Minibinder variants against a MIP18 family-like domain-containing protein

The binder covered a surface of its target, a MIP18 family-like domain-containing protein, where helices bearing acidic and polar side chains met loops bearing valine and proline. It was a 63-residue minibinder that faced this surface with two helices and a loop. All structures and binding changes described here were predicted by computation, not observed in experiments.

Target sequence: MTETETTEPETTEPAVKTSDKPKASVEDITEAMKDVVDPELGINVVDLGLLYGVHVDDDRVATLDMTLTSAACPLTDVIEDQTRSALTTGPGGGLVDDIRINWVWIPPWGPDKITDEGRDQLRALGFNV

Starting binder: NSRERRRRKIKGALISFYRIYRYYLRKGKYKGAEKIFRRFMRFAYRMIDDPEFRREVLKEVMQ

Structure prediction before any mutation:
Amino acid sequence: MTETETTEPETTEPAVKTSDKPKASVEDITEAMKDVVDPELGINVVDLGLLYGVHVDDDRVATLDMTLTSAACPLTDVIEDQTRSALTTGPGGGLVDDIRINWVWIPPWGPDKITDEGRDQLRALGFNV
Amino acid sequence: NSRERRRRKIKGALISFYRIYRYYLRKGKYKGAEKIFRRFMRFAYRMIDDPEFRREVLKEVMQ
């Protein structure tokens, strides 16, 4: 990651650049997670309602509370690989330095957690939703 | 053979991804189609390390 080209104008922030390297927010991480897909459907985990929570700690480690639509244990490695790639790589070096996935089962997932966009994509695949 | 099973699941996901992309194009959802296509390509590059296999799969899926 190169230093961004903040011109040296004197934004009076105490020691940290004000805008050239925006700190990764929960919203930024959630948007990046739309690159992570259920490998059986090809629909992203955010629009399927599988991402329950996002937290970033002081060590730039993102913790992602995620669930599955069923007991699909063999898919967790694939989802974790995608998550690591989506959040720790890319132009500028990644939104975070590392990830951790907490697989959670409460609240239980149900179809009501699917977003409108996820429903559109499911309809594109032929599901009646 | 677990490697072949993984490759089949990745290809299946790419097929579904591309079907969603084409559907959005037919519906005139061009901004959504563009976002889906970019994610489709990122997924292919992340999940298929072998450049020759990746090219073959993408060519087949996009026909």
């Amino acid at each position: 990651m190169t230093e961004t080209e903040t011109t040296e104008p004197e934004t009076t922030e105490p020691a940290v650049k004000t805008s050239d390297k925006p700190k990764a927010s929960v919203e930024d991480i959630t948007e990046a997670m739309k690159d992570v897909v259920d490998p059986e459907l090809g629909i992203n985990v955010v629009d399927l309602g599988l991402l329950y929570g996002v937290h970033v700690d002081d060590d730039r480690v993102a913790t992602l509370d995620m669930t599955l639509t069923s007991a699909a244990c063999p898919l967790t490695d694939v989802i974790e690989d995608q998550t690591r790639s989506a959040l720790t790589t890319g132009p500028g070096g990644g939104l975070v330095d590392d990830i951790r996935i907490n697989w959670v089962w409460i609240p239980p997932w149900g179809p009501d957690k699917i977003t409108d966009e996820g429903r559109d994509q499911l309809r594109a695949l032929g599901f009646n939703v | 053979n677990s490697r072949e099973r993984r490759r089949r699941k990745i290809k299946g996901a790419l097929i579904s991804f591309y079907r969603i992309y084409r559907y959005y194009l037919r519906k005139g959802k061009y901004k959504g189609a563009e976002k889906i296509f970019r994610r489709f390509m990122r997924f292919a590059y992340r999940m298929i390390d072998d450049p020759e296999f990746r090219r073959e799969v993408l060519k087949e899926v996009m026909q």

Each trial mutated the reference, meaning the best binder up to that point, and was compared with it.

Trial 1. Upon Ala13Thr and Phe17Asp, the complex was predicted to form less readily. In the binder's first helix, Ala13 had rested on target Pro39 and Phe17 on target Val37. The variant could not be placed reliably. Polar groups probably suited this nonpolar loop poorly, although the effects of the two mutations could not be separated.

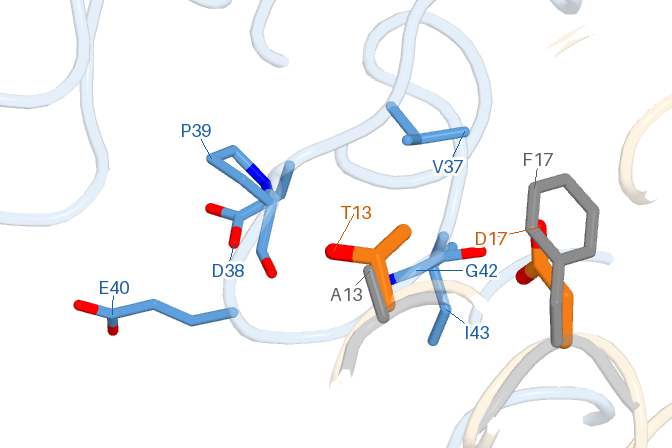
Ala13Thr and Phe17Asp overlaid on the reference pose near target Val37 and Pro39, with old side chains gray, new ones orange and target residues blue. These views use one predicted model apiece and draw its polar contacts as dashes; the description keeps to bonds found in a majority of the models.

Trial 2. For this binder, Lys9Ile greatly helped predicted binding. Lys9, in the first helix, had formed a salt bridge with target Glu40, whereas isoleucine nestled against target Pro39, Leu75 and Val78. Covering that nonpolar patch was apparently worth more than the charge pair. This variant became the reference.

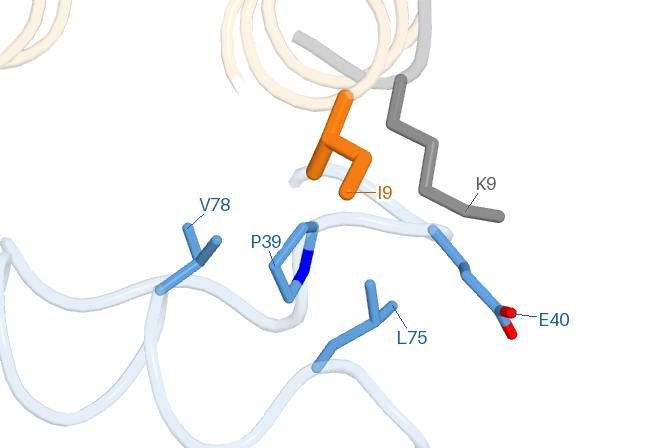
Lys9Ile beside target Pro39, Glu40, Leu75 and Val78.

Trial 3. The computed binding outlook for Arg39Glu was strongly negative. From the binder's second helix, Arg39 had made salt bridges with target Glu31 and Asp35 and leaned on target Lys34. No dependable pose emerged with glutamate, which those acidic residues would be expected to repel.

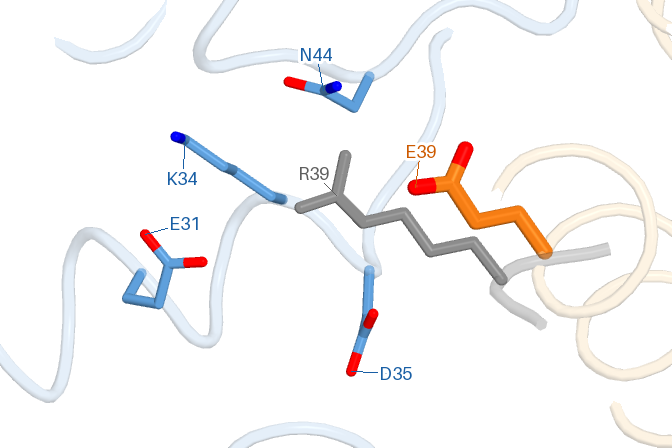
Arg39Glu beside target Glu31, Lys34 and Asp35.

Trial 4. Phe43Gln with Arg46Asn was predicted to make a far poorer binder than the reference. In the second helix, Phe43 had covered target Val37 and Gln82, while Arg46 had lain against target Asp35, Ser85 and Ala86, forming a salt bridge with the aspartate. The variant's placement was uncertain, plausibly because an aromatic surface and a charge were removed together.

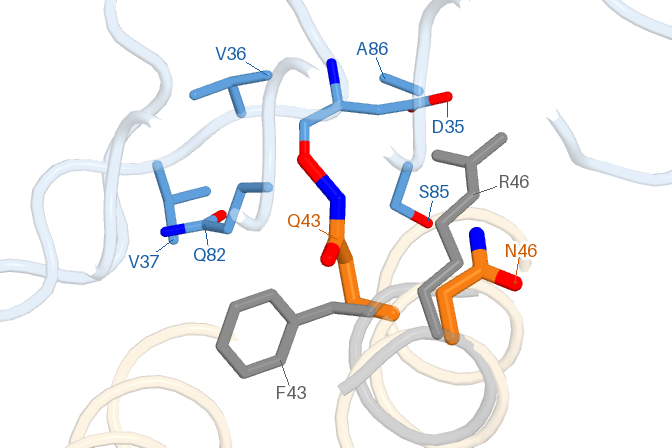
Phe43Gln and Arg46Asn near target Asp35, Val37, Gln82 and Ser85.

Trial 5. Here Arg5Phe with Phe43Asn lowered modelled binding. Binder Arg5 had hydrogen-bonded to the backbone of target Pro74, but phenylalanine only grazed target Leu75. Binder Asn43 hardly reached target Asp35 and gave up the ring's packing on target Val37 and Gln82. Along the first helix, Ile9 lost target Leu75, Ala13 shifted from target Pro39 to Val37, and Ser16 from target Leu41 to Gly42. Either mutation could have been responsible.

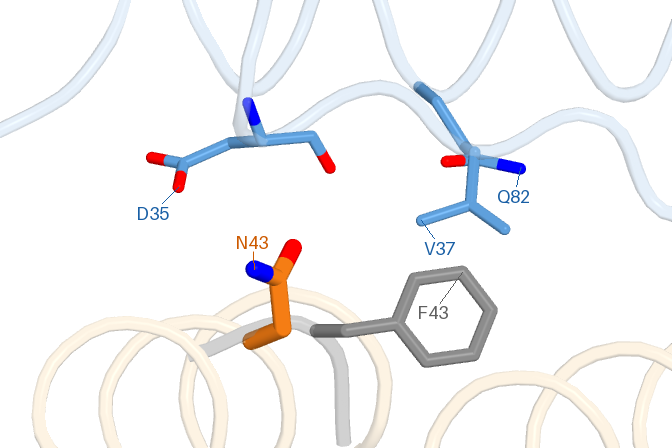
Phe43Asn beside target Asp35, Val37 and Gln82.

Trial 6. With Ile20Leu applied, expected binding was sharply reduced. Ile20, in the binder's first helix, had fitted among target Ile43, Gln121, Ala124 and Leu125, and the leucine variant had no trustworthy pose. Leucine is as large and about as hydrophobic but branches farther from the backbone, which suggested that this site was sensitive to shape.

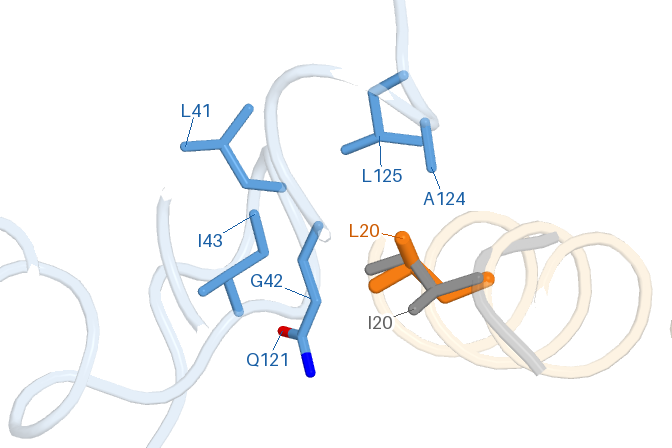
Ile20Leu among target Ile43, Gln121, Ala124 and Leu125.

Trial 7. Upon Ile20Pro and Arg46Lys, the modelled complex formed far less readily. The mutations replaced the isoleucine seated by target Leu125 and an arginine paired with target Asp35, and left the binder's position unresolved. Proline may have distorted the first helix. Lysine kept the positive charge, but its own effect could not be read from this pair.

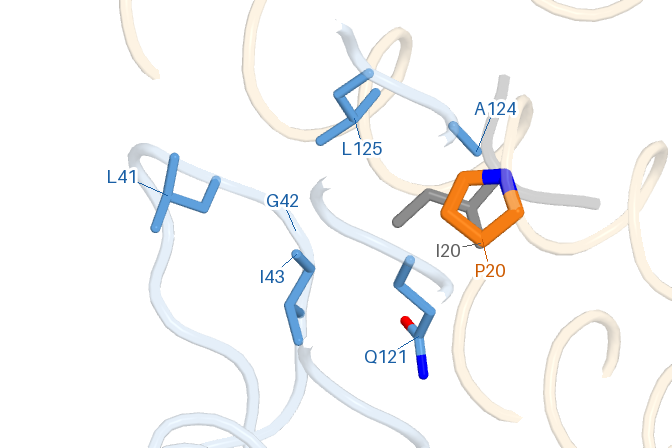
Ile20Pro among target Ile43, Gln121, Ala124 and Leu125.

Trial 8. For this binder, Arg39Tyr with Arg42Glu severely hindered predicted binding. Both second-helix arginines had formed salt bridges with target Asp35, and Arg39 also with target Glu31. No reliable arrangement was found. A neutral ring and an added acid probably matched this negatively charged stretch poorly.

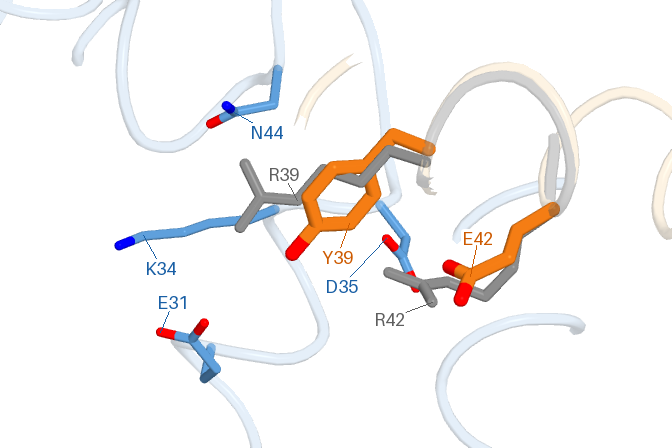
Arg39Tyr and Arg42Glu overlaid on the reference pose near target Glu31, Lys34 and Asp35.

Trial 9. For Arg46Asn alone, the predicted binding outlook was strongly negative. Asparagine still touched target Ser85, but lost the arginine's salt bridge to target Asp35 and its packing there and on target Ala86. Binder Ser16 also left target Leu41. Arginine's reach and charge seemed important, since this half of trial 4 sufficed for a large decline.

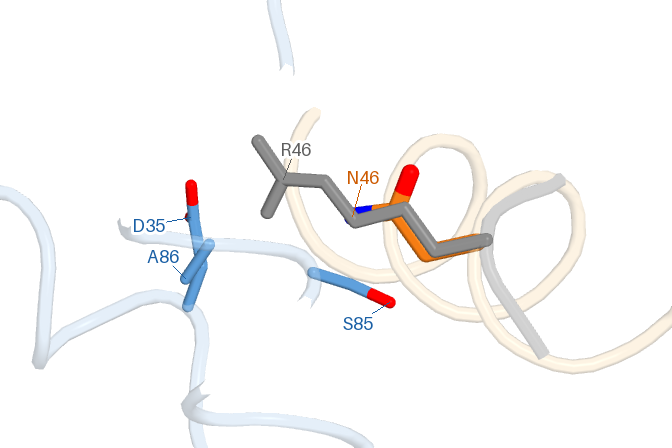
Arg46Asn beside target Asp35, Ser85 and Ala86.

Trial 10. Ile20Trp was computed to give a far poorer binder than the reference. Isoleucine's contacts with target Ile43, Gln121, Ala124 and Leu125 gave way to an uncertain placement. The indole ring was probably too bulky for the space between them.

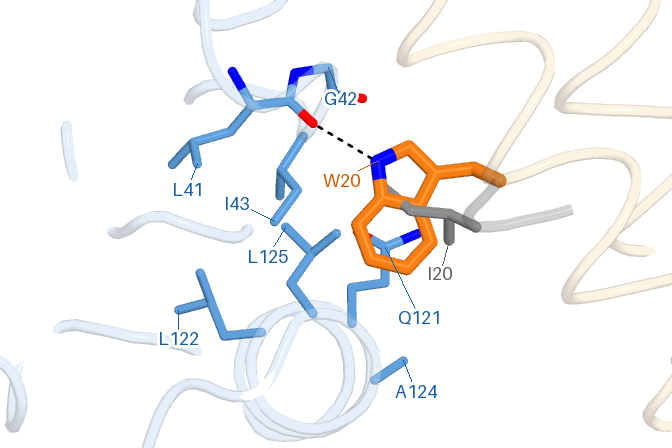
Ile20Trp among target Ile43, Gln121, Ala124 and Leu125.

Trial 11. Here Ser16Val with Arg42Asn lowered predicted binding steeply. Binder Ser16 had sat against target Leu41 and Leu125, and binder Arg42 had paired with target Asp35. The variant could not be positioned with confidence. Crowding by the branched valine, loss of the salt bridge, or both might have been the cause.

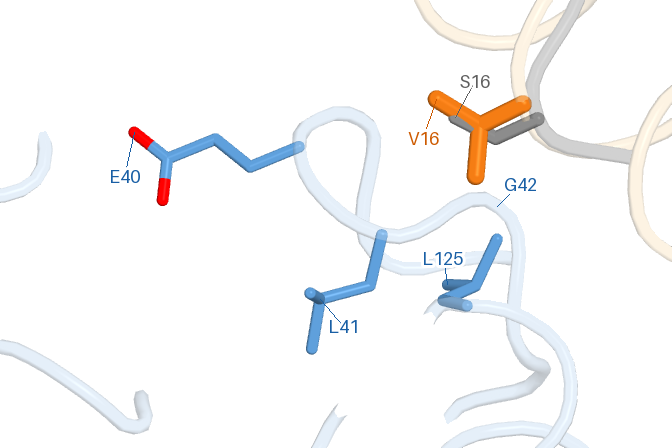
Ser16Val beside target Leu41, Gly42 and Leu125.

Trial 12. With Ile36Val applied, computed binding was greatly reduced. This second-helix position only brushed target Gln121 before and after, and binder Ser16 gained a hydrogen bond to the backbone of target Leu41. The contacts did not explain the decline.

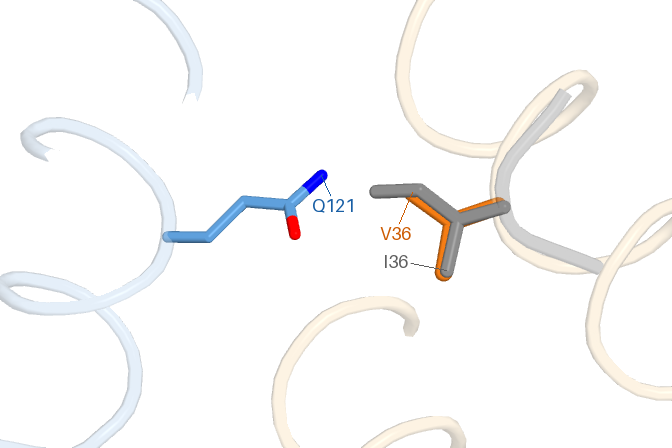
Ile36Val near target Gln121.

Trial 13. The modelled binding outlook for Arg39Tyr alone was strongly negative. Tyrosine could not reproduce the arginine's salt bridges to target Glu31 and Asp35, and no convincing pose emerged. Together with trial 3, this suggested that binder position 39 needed a positive charge, and that merely avoiding a negative one was not enough.

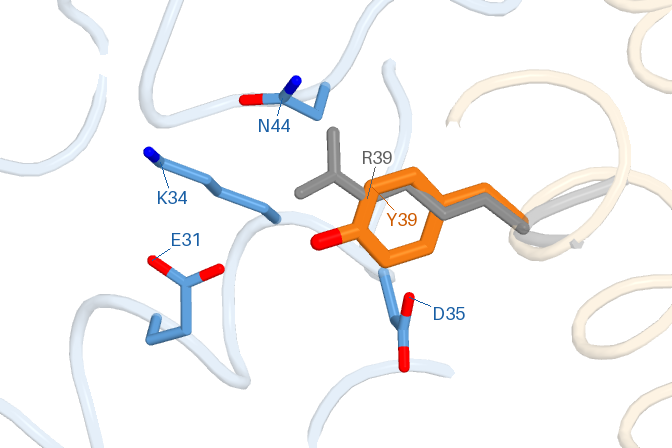
Arg39Tyr overlaid on the reference pose near target Glu31, Lys34 and Asp35.

Trial 14. For this binder, Phe17Trp with Arg19Lys helped predicted binding. Tryptophan kept the contact with target Val37 and extended to target Asp35, while lysine lay on target Leu125 as arginine had. Binder Arg5 gained a salt bridge with target Asp77, and binder Ile9 and Ala13 lost target Leu75 and Pro39, respectively. Binder Ser16 moved from target Leu41 to Gly42. The broader ring may have contributed, but neither mutation was tested alone. Both were carried into the new reference.

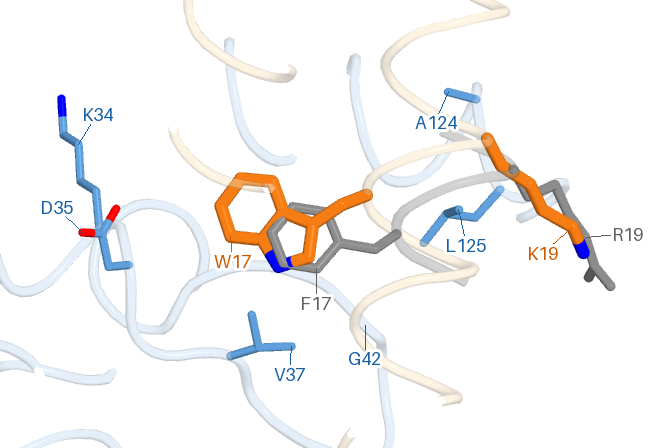
Phe17Trp and Arg19Lys near target Asp35, Val37 and Leu125.

Trial 15. The expected binding outlook for Arg46Pro was strongly negative. Binder Arg46 had paired with target Asp35 and rested on target Ser85 and Ala86, whereas the variant had no well-defined placement. Proline removed the charge and, lacking a backbone amide hydrogen, may also have disrupted the second helix.

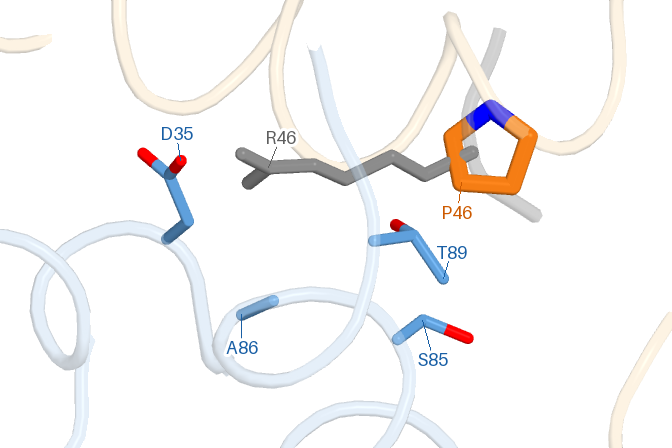
Arg46Pro overlaid on the reference pose near target Asp35, Ser85 and Ala86.

Trial 16. Lys19Val with Arg46Thr was predicted to make a far poorer binder than the reference. Valine retained the contact with target Leu125, but threonine reached only target Ser85, losing target Asp35 and Ala86. Binder Arg5 lost its salt bridge to target Asp77, while binder Ser16 gained a hydrogen bond to the backbone of target Leu41. Trial 9 made the missing arginine a plausible cause, without clearing the valine.

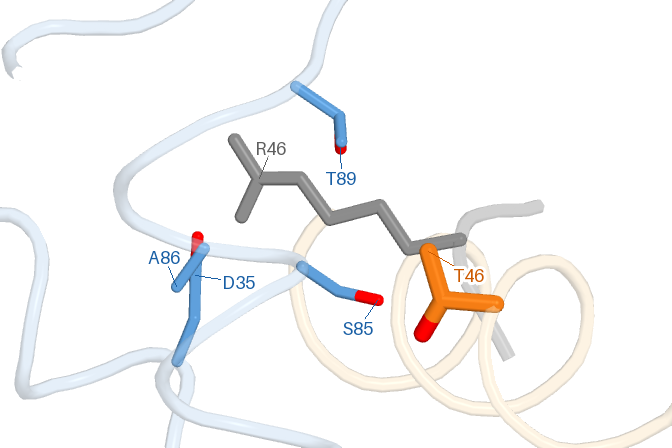
Arg46Thr beside target Asp35, Ser85 and Ala86.

Trial 17. Here Ile20His lowered computed binding sharply. Isoleucine had packed against target Gln121, Ala124 and Leu125, and the histidine variant could not be placed reliably. A flat, polar ring presumably fitted poorly, in keeping with the shape preference suggested by leucine, proline and tryptophan.

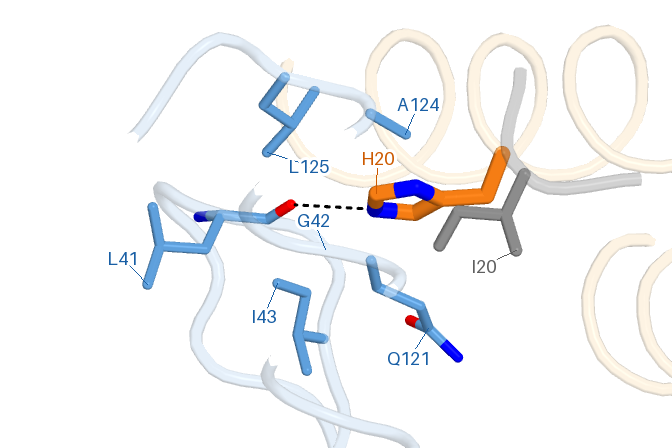
Ile20His among target Gln121, Ala124 and Leu125.

Trial 18. With Ala13Ile applied, predicted binding was enhanced. In the reference, binder Ala13 had touched only target Val37, whereas isoleucine spanned target Val37 and Pro39. The larger hydrocarbon side chain probably covered this nonpolar loop more fully. The variant became the reference.

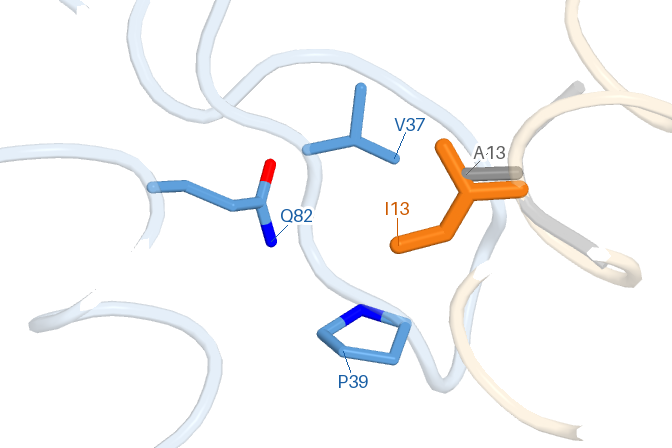
Ala13Ile beside target Val37 and Pro39.

Trial 19. Upon Trp17Met, the complex was predicted to form about as readily. Methionine touched target Gly42 in place of target Asp35 and Val37. Binder Tyr24 and Arg46 gained packing on target Glu117 and Asp35, respectively, while binder Ile9 lost target Pro39 and binder Ser16 lost target Gly42 and Leu125. These changes seemingly balanced, and the reference kept its tryptophan.

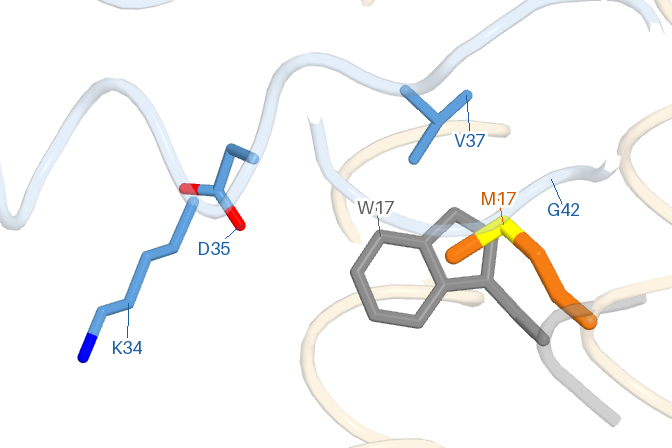
Trp17Met near target Asp35, Val37 and Gly42.

The best design overall came from trial 18 and carried Lys9Ile, Ala13Ile, Phe17Trp and Arg19Lys. It ranked far above the start in predicted binding, and its interface was modelled with confidence.

Final binder: NSRERRRRIIKGILISWYKIYRYYLRKGKYKGAEKIFRRFMRFAYRMIDDPEFRREVLKEVMQ

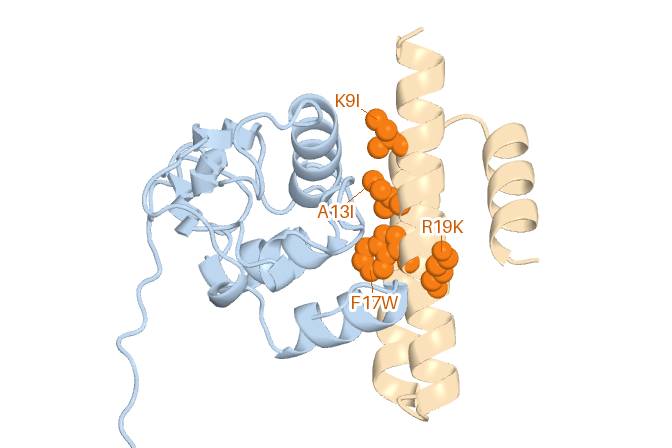
The final complex, with the target pale blue, the binder pale orange and the side chains that differ from the start as orange spheres.

On the binder's first helix, the predictions favored hydrophobic side chains over the target's nonpolar loop: isoleucine at position 9 against target Pro39 and nearby Val78, and at position 13 against target Val37 and Pro39. Binder position 17 accepted tryptophan and methionine about equally. Position 20, by target Gln121 and Leu125, favored isoleucine over every replacement tried, even leucine.

On the second helix, they favored arginine at positions 39 and 46, facing the acidic patch around target Asp35. Binder Arg42 and Phe43 also seemed worth keeping, though they were changed only alongside other residues. Binder Arg5, Arg6 and Lys29 added salt bridges to target Asp77, Asp81 and Asp120, respectively, whose separate value went untested. The predictions argued against neutral or acidic replacements for the arginines facing target Asp35, against proline in the contact helices, and against trimming binder Ile36 to valine, however marginal its contact appeared.